Interviewer: The target is a DinB family protein from Actinomycetota: MLDPTITAAREIIEESIEGMRGAIAGLPADALNWRPAGEGTNPIAVLAVHAMHSTRSWLAVATGGPLPDRDRDAEFRTVVADPRELWETVDRLAADCSGLLRTEDAFEPGTMRESHSRASSGRAEIVSGAWALLHAVEHLREHMGHAQLTRQLWDQREG

The starting minibinder is: MSKEDIIEQAVWLLRMPGFFRSPQLRKTILVVLKDPELREALRKALVERGIDPRIIDEIIEEDEQ

Designer: All the structures and binding effects we discuss are computed predictions, not measurements.

Interviewer: The first step combines Trp12Phe, Phe19Pro, Ser22Gln and Leu25Glu in the binder. Trp12 rests on target Arg141 and Gly145, Leu25 on Glu142 and His146, and the other two graze Glu142. Does the grip weaken or strengthen?

Designer: It is predicted to weaken greatly. Phe12 keeps the tryptophan's partners and Pro19 has no steady contact. Glu25 brings a negative charge near target Glu142, so repulsion is plausible, though no mutation is isolated.

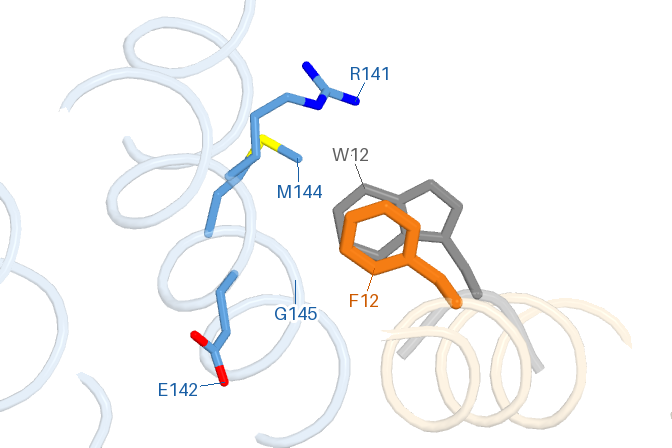
Trp12Phe near target Arg141, Glu142, Met144 and Gly145, with the old side chain gray, the new one orange and target residues blue. Dashes in these pictures mark polar contacts in a single prediction; the text follows the consensus of the predictions, so the two can differ.

Interviewer: Binder Val32, in helix 2, brushes target Leu149 and Leu153. What does Val32Ser do?

Designer: It weakens predicted binding. Serine still brushes both, but a hydroxyl probably suits these greasy leucines less than valine does.

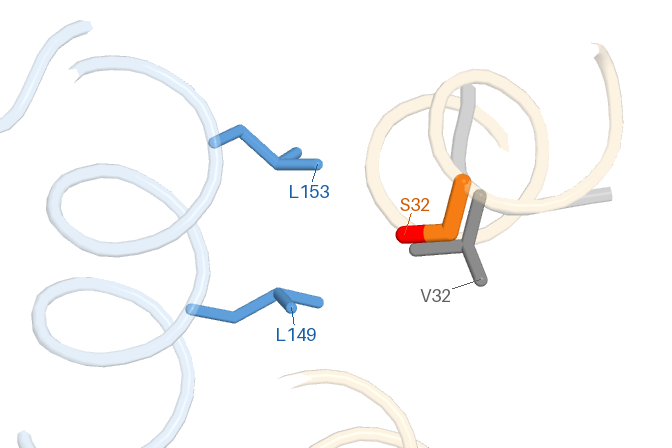
Val32Ser beside target Leu149 and Leu153.

Interviewer: Gly18, in a binder loop, hardly reaches target Glu138 and Glu142. Is Gly18Asn bad news?

Designer: Yes, the prediction is worse, even though asparagine gains a hydrogen bond to target Glu142. The contacts don't explain it; perhaps the loop needs glycine's backbone freedom.

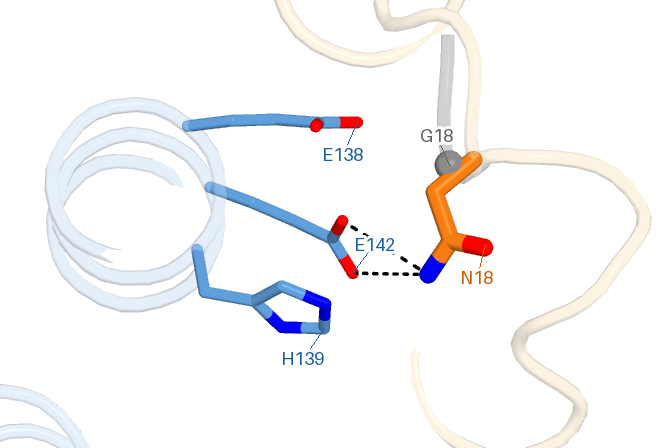
Gly18Asn near target Glu138, His139 and Glu142.

Interviewer: Next come Leu13Tyr, Met16Tyr, Phe19Arg and Thr28His. Leu13 covers target Gly145, His146 and Leu149. Met16 meets Glu142, which Phe19 grazes, while Thr28 hydrogen-bonds to His146 and touches Leu149. Would this variant outcompete the best design so far?

Designer: No, it would be expected to lose badly, and it has no reliably predicted placement on the target. Bulky rings at binder positions 13 and 28 may crowd the target helix, but the blame can't be assigned.

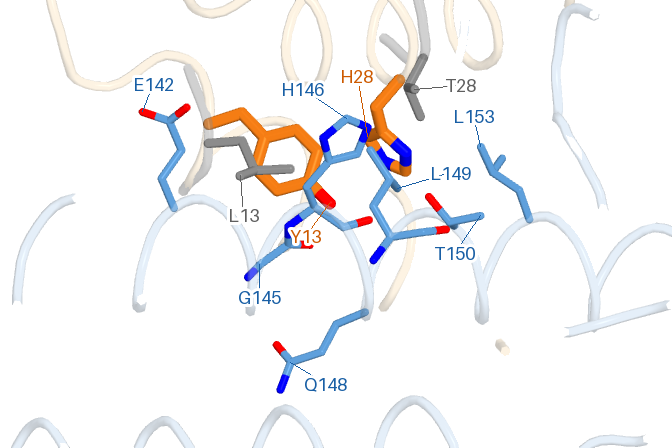
Leu13Tyr and Thr28His laid onto the earlier design's pose, near target Gly145, His146 and Leu149.

Interviewer: Now Lys3Ala, Asp5Met, Gly18His and Arg21Ser. Lys3 touches target Gln156, Asp5 skims Gln152, Gly18 lies near Glu138 and Glu142, and Arg21 forms a salt bridge with Glu138. Is the grip tighter or looser?

Designer: Looser, by prediction. His18 hydrogen-bonds to both target glutamates, but Ala3 and Ser21 have no lasting contact. Losing the salt bridge or the glycine could each contribute.

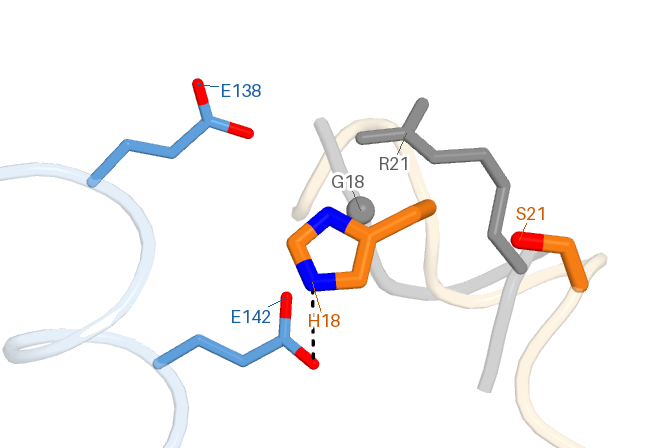
Gly18His and Arg21Ser near target Glu138 and Glu142.

Interviewer: What does Leu13Gly do, given that this helix 1 leucine lies across target Gly145, His146 and Leu149?

Designer: It sharply weakens predicted binding. The position loses all steady contact. Leucine probably fills the space over target Gly145, which has no side chain, and glycine may also loosen the binder's helix.

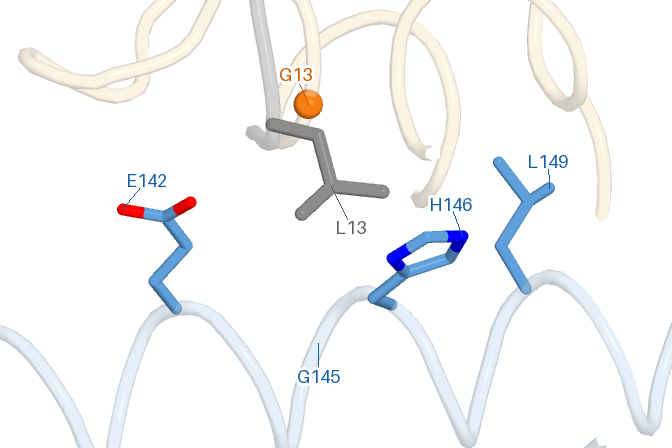
Leu13Gly near target Glu142, Gly145, His146 and Leu149.

Interviewer: Binder Lys27, in helix 2, leans on Gly40 in a target loop. Is Lys27Ile bad news?

Designer: Yes, predicted binding falls. Isoleucine keeps that contact and adds target Thr41, so lost packing isn't the explanation. A flexible, polar side chain may suit this spot better.

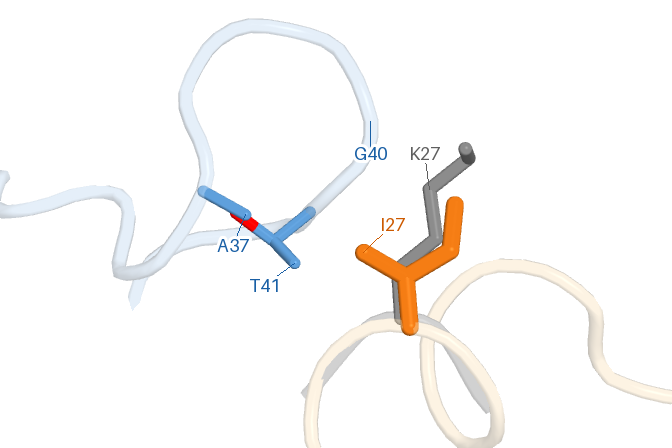
Lys27Ile near target Ala37, Gly40 and Thr41.

Interviewer: Met16, in a binder loop, sits against target Glu142. Would Met16Ile outcompete the best design so far?

Designer: No, it would be expected to lose. Isoleucine touches the same glutamate, so the cause is unclear, although its branched shape may fit less easily.

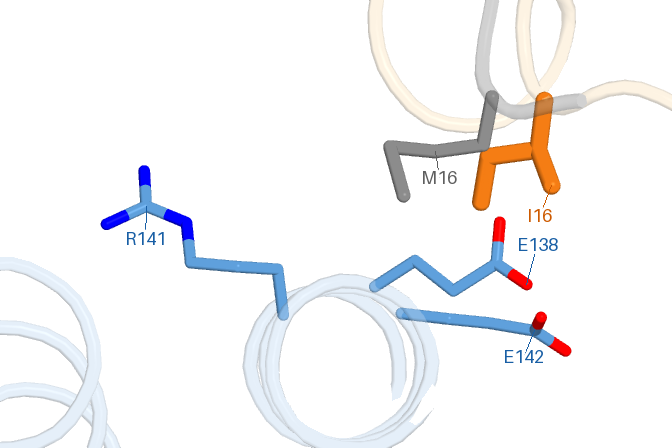
Met16Ile near target Glu138, Arg141 and Glu142.

Interviewer: Back to binder Val32, at the edge of target Leu149 and Leu153. Does Val32Asp weaken or strengthen the grip?

Designer: The modelled grip is far weaker, and no dependable bound arrangement emerges. A charge beside those leucines is probably costlier than serine's hydroxyl. Even a light contact can be chemically demanding.

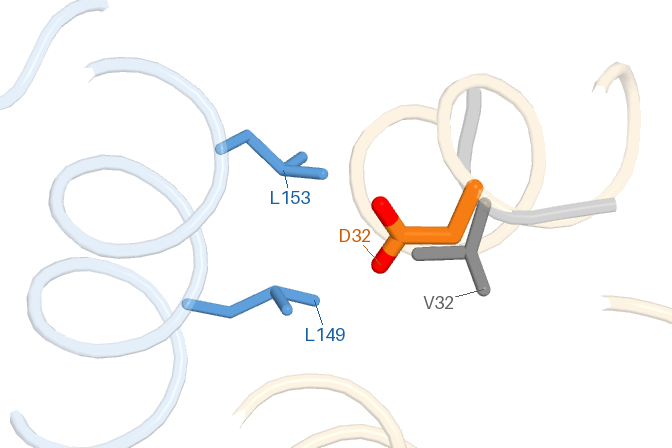
Val32Asp laid onto the earlier design's pose, beside target Leu149 and Leu153.

Interviewer: Binder Leu25, in helix 2, nestles against target Glu142 and His146. What does Leu25Ile do?

Designer: It weakens computed binding. Isoleucine keeps target His146 but loses Glu142, suggesting that branching nearer the backbone fits less well.

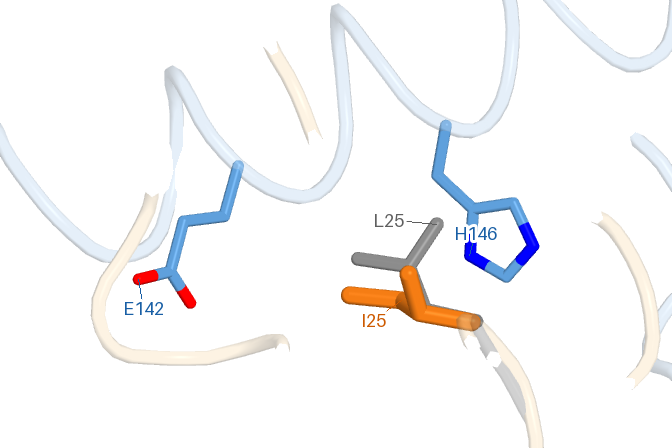
Leu25Ile beside target Glu142 and His146.

Interviewer: And is Leu25Met, replacing the same leucine against those target residues, bad news?

Designer: Yes, it is predicted to bind less well, despite keeping both contacts. Together with isoleucine, this suggests that leucine's particular shape matters beyond being hydrophobic.

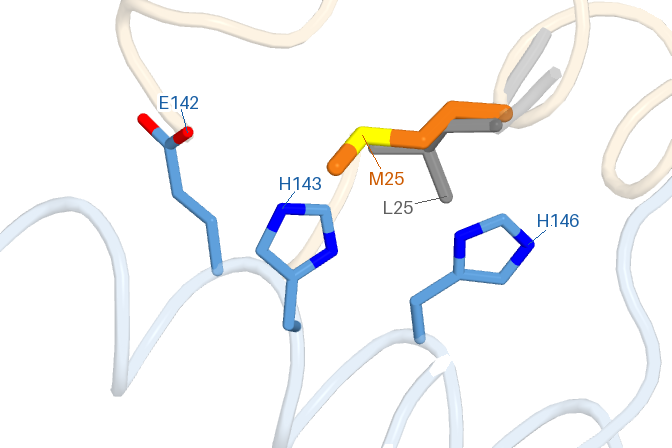
Leu25Met near target Glu142, His143 and His146.

Interviewer: Take Lys3Glu, Met16Phe, Leu25Ile and Ile59Leu together. Lys3 meets target Gln156, Met16 meets Glu142, Leu25 meets Glu142 and His146, and Ile59 has no steady partner. Would this outcompete the best design so far?

Designer: No, it is expected to lose by a wide margin. Phe16 spreads over target Glu138, Arg141 and Glu142, but Glu3 loses its contact and binder Ile6 slips off target Gln152. Leu25Ile is unfavorable alone; the others' shares are unknown.

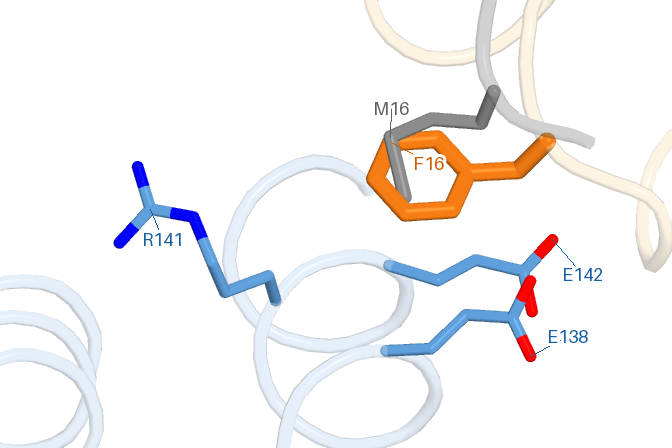
Met16Phe near target Glu138, Arg141 and Glu142.

Interviewer: Now Trp12Phe alone, in helix 1, where tryptophan rests on target Arg141 and Gly145. Does the grip weaken or strengthen?

Designer: It strengthens in the prediction, making this the best design so far. Phenylalanine stays on target Gly145, though here it loses Arg141. The smaller ring may sit more comfortably against the helix. The first step's loss therefore probably comes from its other mutations.

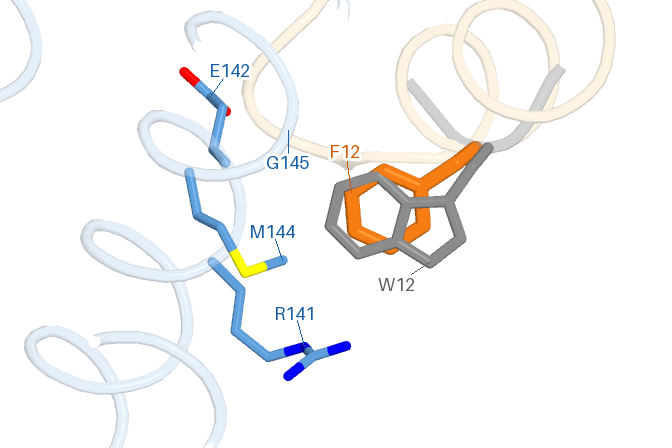
Trp12Phe near target Arg141, Glu142, Met144 and Gly145.

Interviewer: In that design, binder Lys3 only skims target Gln156. What does Lys3Arg do?

Designer: Nothing notable; predicted binding holds steady, and lysine stays. Arginine makes no lasting contact, but there is apparently little to lose.

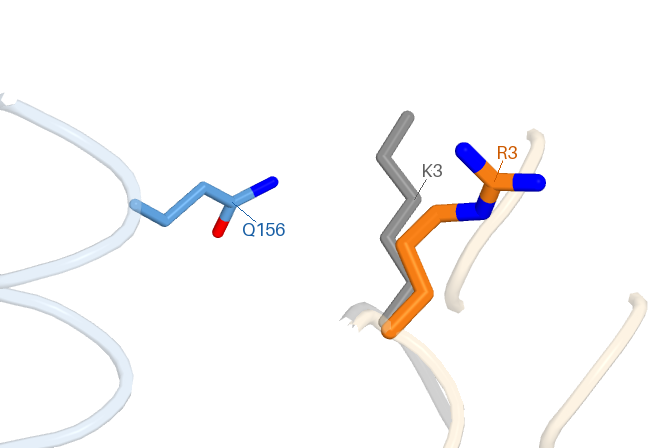
Lys3Arg near target Gln156.

Interviewer: Binder Gln9, in helix 1, lies against target Gly145, Gln148, Leu149 and Gln152, and hydrogen-bonds to Gln148. Is Gln9Ser bad news?

Designer: No, the prediction improves, and serine joins Phe12 in the best design so far. It keeps target Leu149 and hydrogen-bonds to Gln152, which binder Asp5 now touches too. A shorter side chain may let the helices settle together more easily.

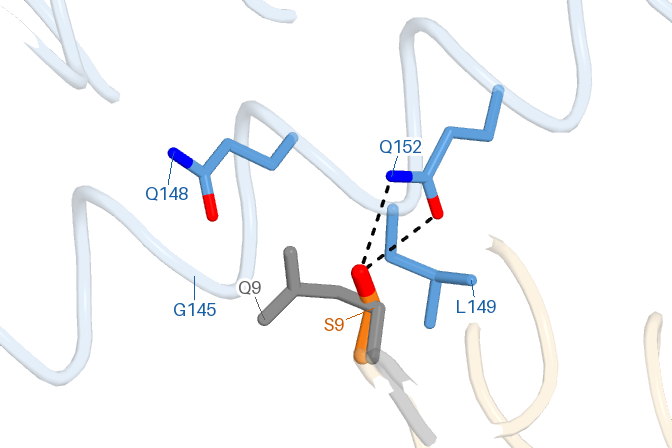
Gln9Ser near target Gly145, Gln148, Leu149 and Gln152.

Interviewer: Binder Ile59, in helix 4, has no regular contact with the target. Would Ile59Val outcompete the best design so far?

Designer: Probably not; the predictions look evenly matched, so isoleucine stays. Valine is also clear of the interface, where this small trim seems to matter little.

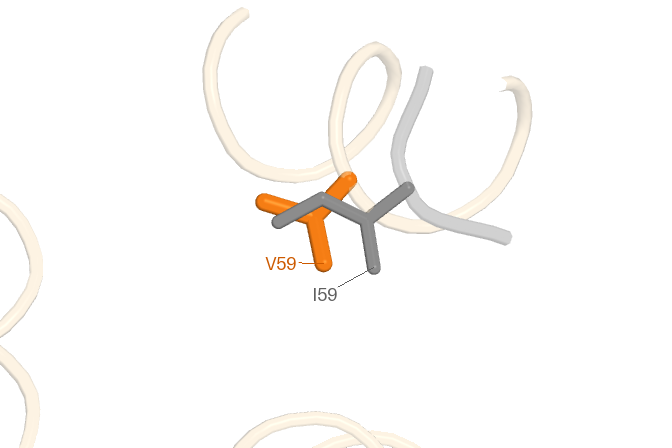
Ile59Val, with no target residue close enough to draw.

Interviewer: Next are Met1Gln, Phe20His, Ile29Val and Val47Ile. Met1 now touches target Asp155, Ile29 brushes Leu149, and the other two have no steady partners. Is the grip tighter or looser?

Designer: Tighter, as modelled, and all four enter the best design so far. Gln1 loses its contact, Val29 still brushes target Leu149, and His20 and Ile47 stay off the interface. The contacts don't explain the gain. The binder's own packing may improve, but no single mutation can be credited.

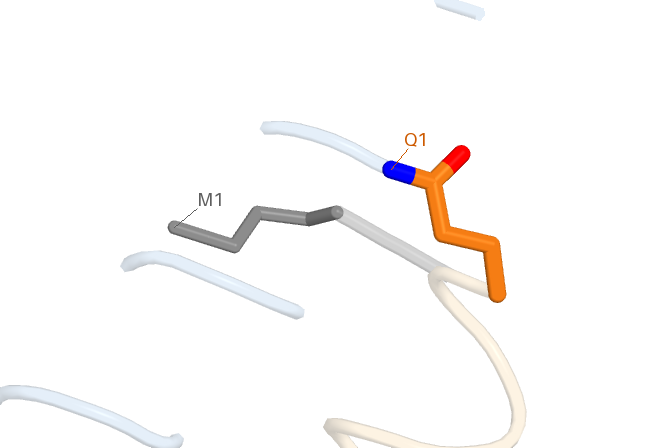
Met1Gln, with the old binder laid onto the new pose and no target residue close enough to draw.

Interviewer: Binder Lys27 still leans on target Gly40. What does Lys27Gln do?

Designer: Predicted binding is about the same, so lysine remains. Glutamine keeps the contact. Given isoleucine's poorer result, length and polarity seem more important here than positive charge.

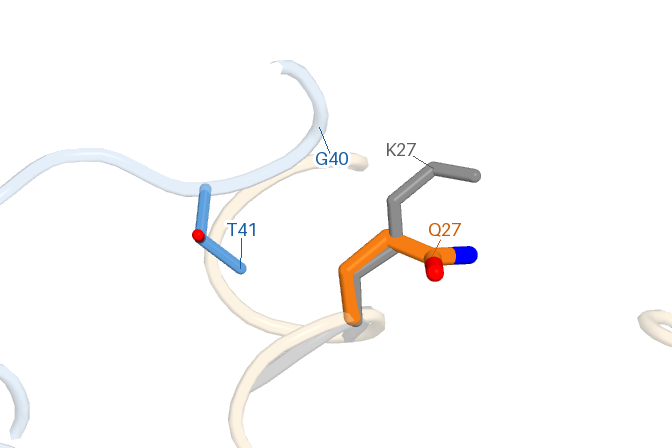
Lys27Gln beside target Gly40 and Thr41.

Interviewer: Consider Phe12Tyr, Gly18Arg, Val32Ile and Leu38Phe. Phe12 now covers target Arg141, Met144 and Gly145, and Val32 rests on Leu149. Gly18 hardly reaches Glu138 and Glu142, and Leu38 skims Gln156. Is this combination bad news?

Designer: Yes, the predicted loss is large. Tyr12 hydrogen-bonds to target Arg141 and Arg18 forms a salt bridge with Glu142, but Tyr12 leaves Met144, Ile32 leaves Leu149, and binder Pro17 loses Glu138. Lost packing may outweigh the new polar bonds, though the mutations can't be separated.

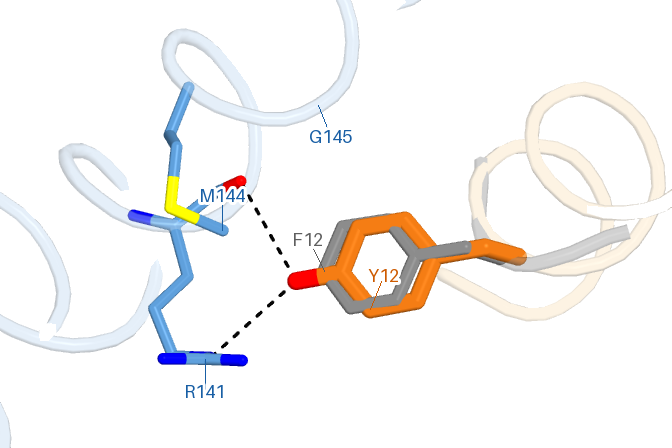
Phe12Tyr beside target Arg141, Met144 and Gly145.

Interviewer: Which design is best overall?

Designer: The one carrying Met1Gln, Gln9Ser, Trp12Phe, Phe20His, Ile29Val and Val47Ile. It is predicted to bind far better than the start, with a confidently modelled interface: QSKEDIIESAVFLLRMPGFHRSPQLRKTVLVVLKDPELREALRKALIERGIDPRIIDEIIEEDEQ

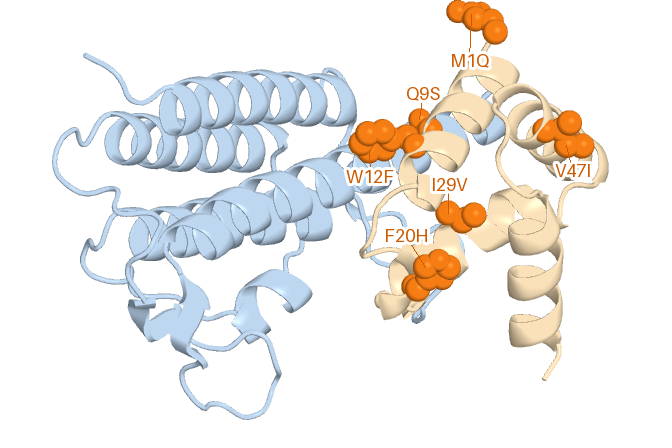
The final complex, with the target pale blue, the binder pale orange and side chains that differ from the start as orange spheres.

Interviewer: So what does this target want from a binder?

Designer: The predictions favor well-fitted hydrophobic side chains along the target helix from Glu138 to Gln156. That means binder Phe12 over target Gly145, Leu13 across Gly145, His146 and Leu149, Met16 and Leu25 against Glu142, and Val32 beside Leu149. Binder Ile6 and Val31 extend the packing, although neither is varied here.

Among the binder's polar residues, they favor a small Ser9 bonding to target Gln152, and lysine or glutamine at 27 beside Gly40. The best design also retains Thr28's hydrogen bond to target His146 and Arg21's salt bridge with Glu138, though neither is tested alone.

The predictions argue against stripping away Leu13, reshaping Met16 or Leu25, and putting a polar or negative group at binder position 32. They also favor leaving Gly18 alone: every replacement gains polar bonds, yet every variant carrying one fares worse.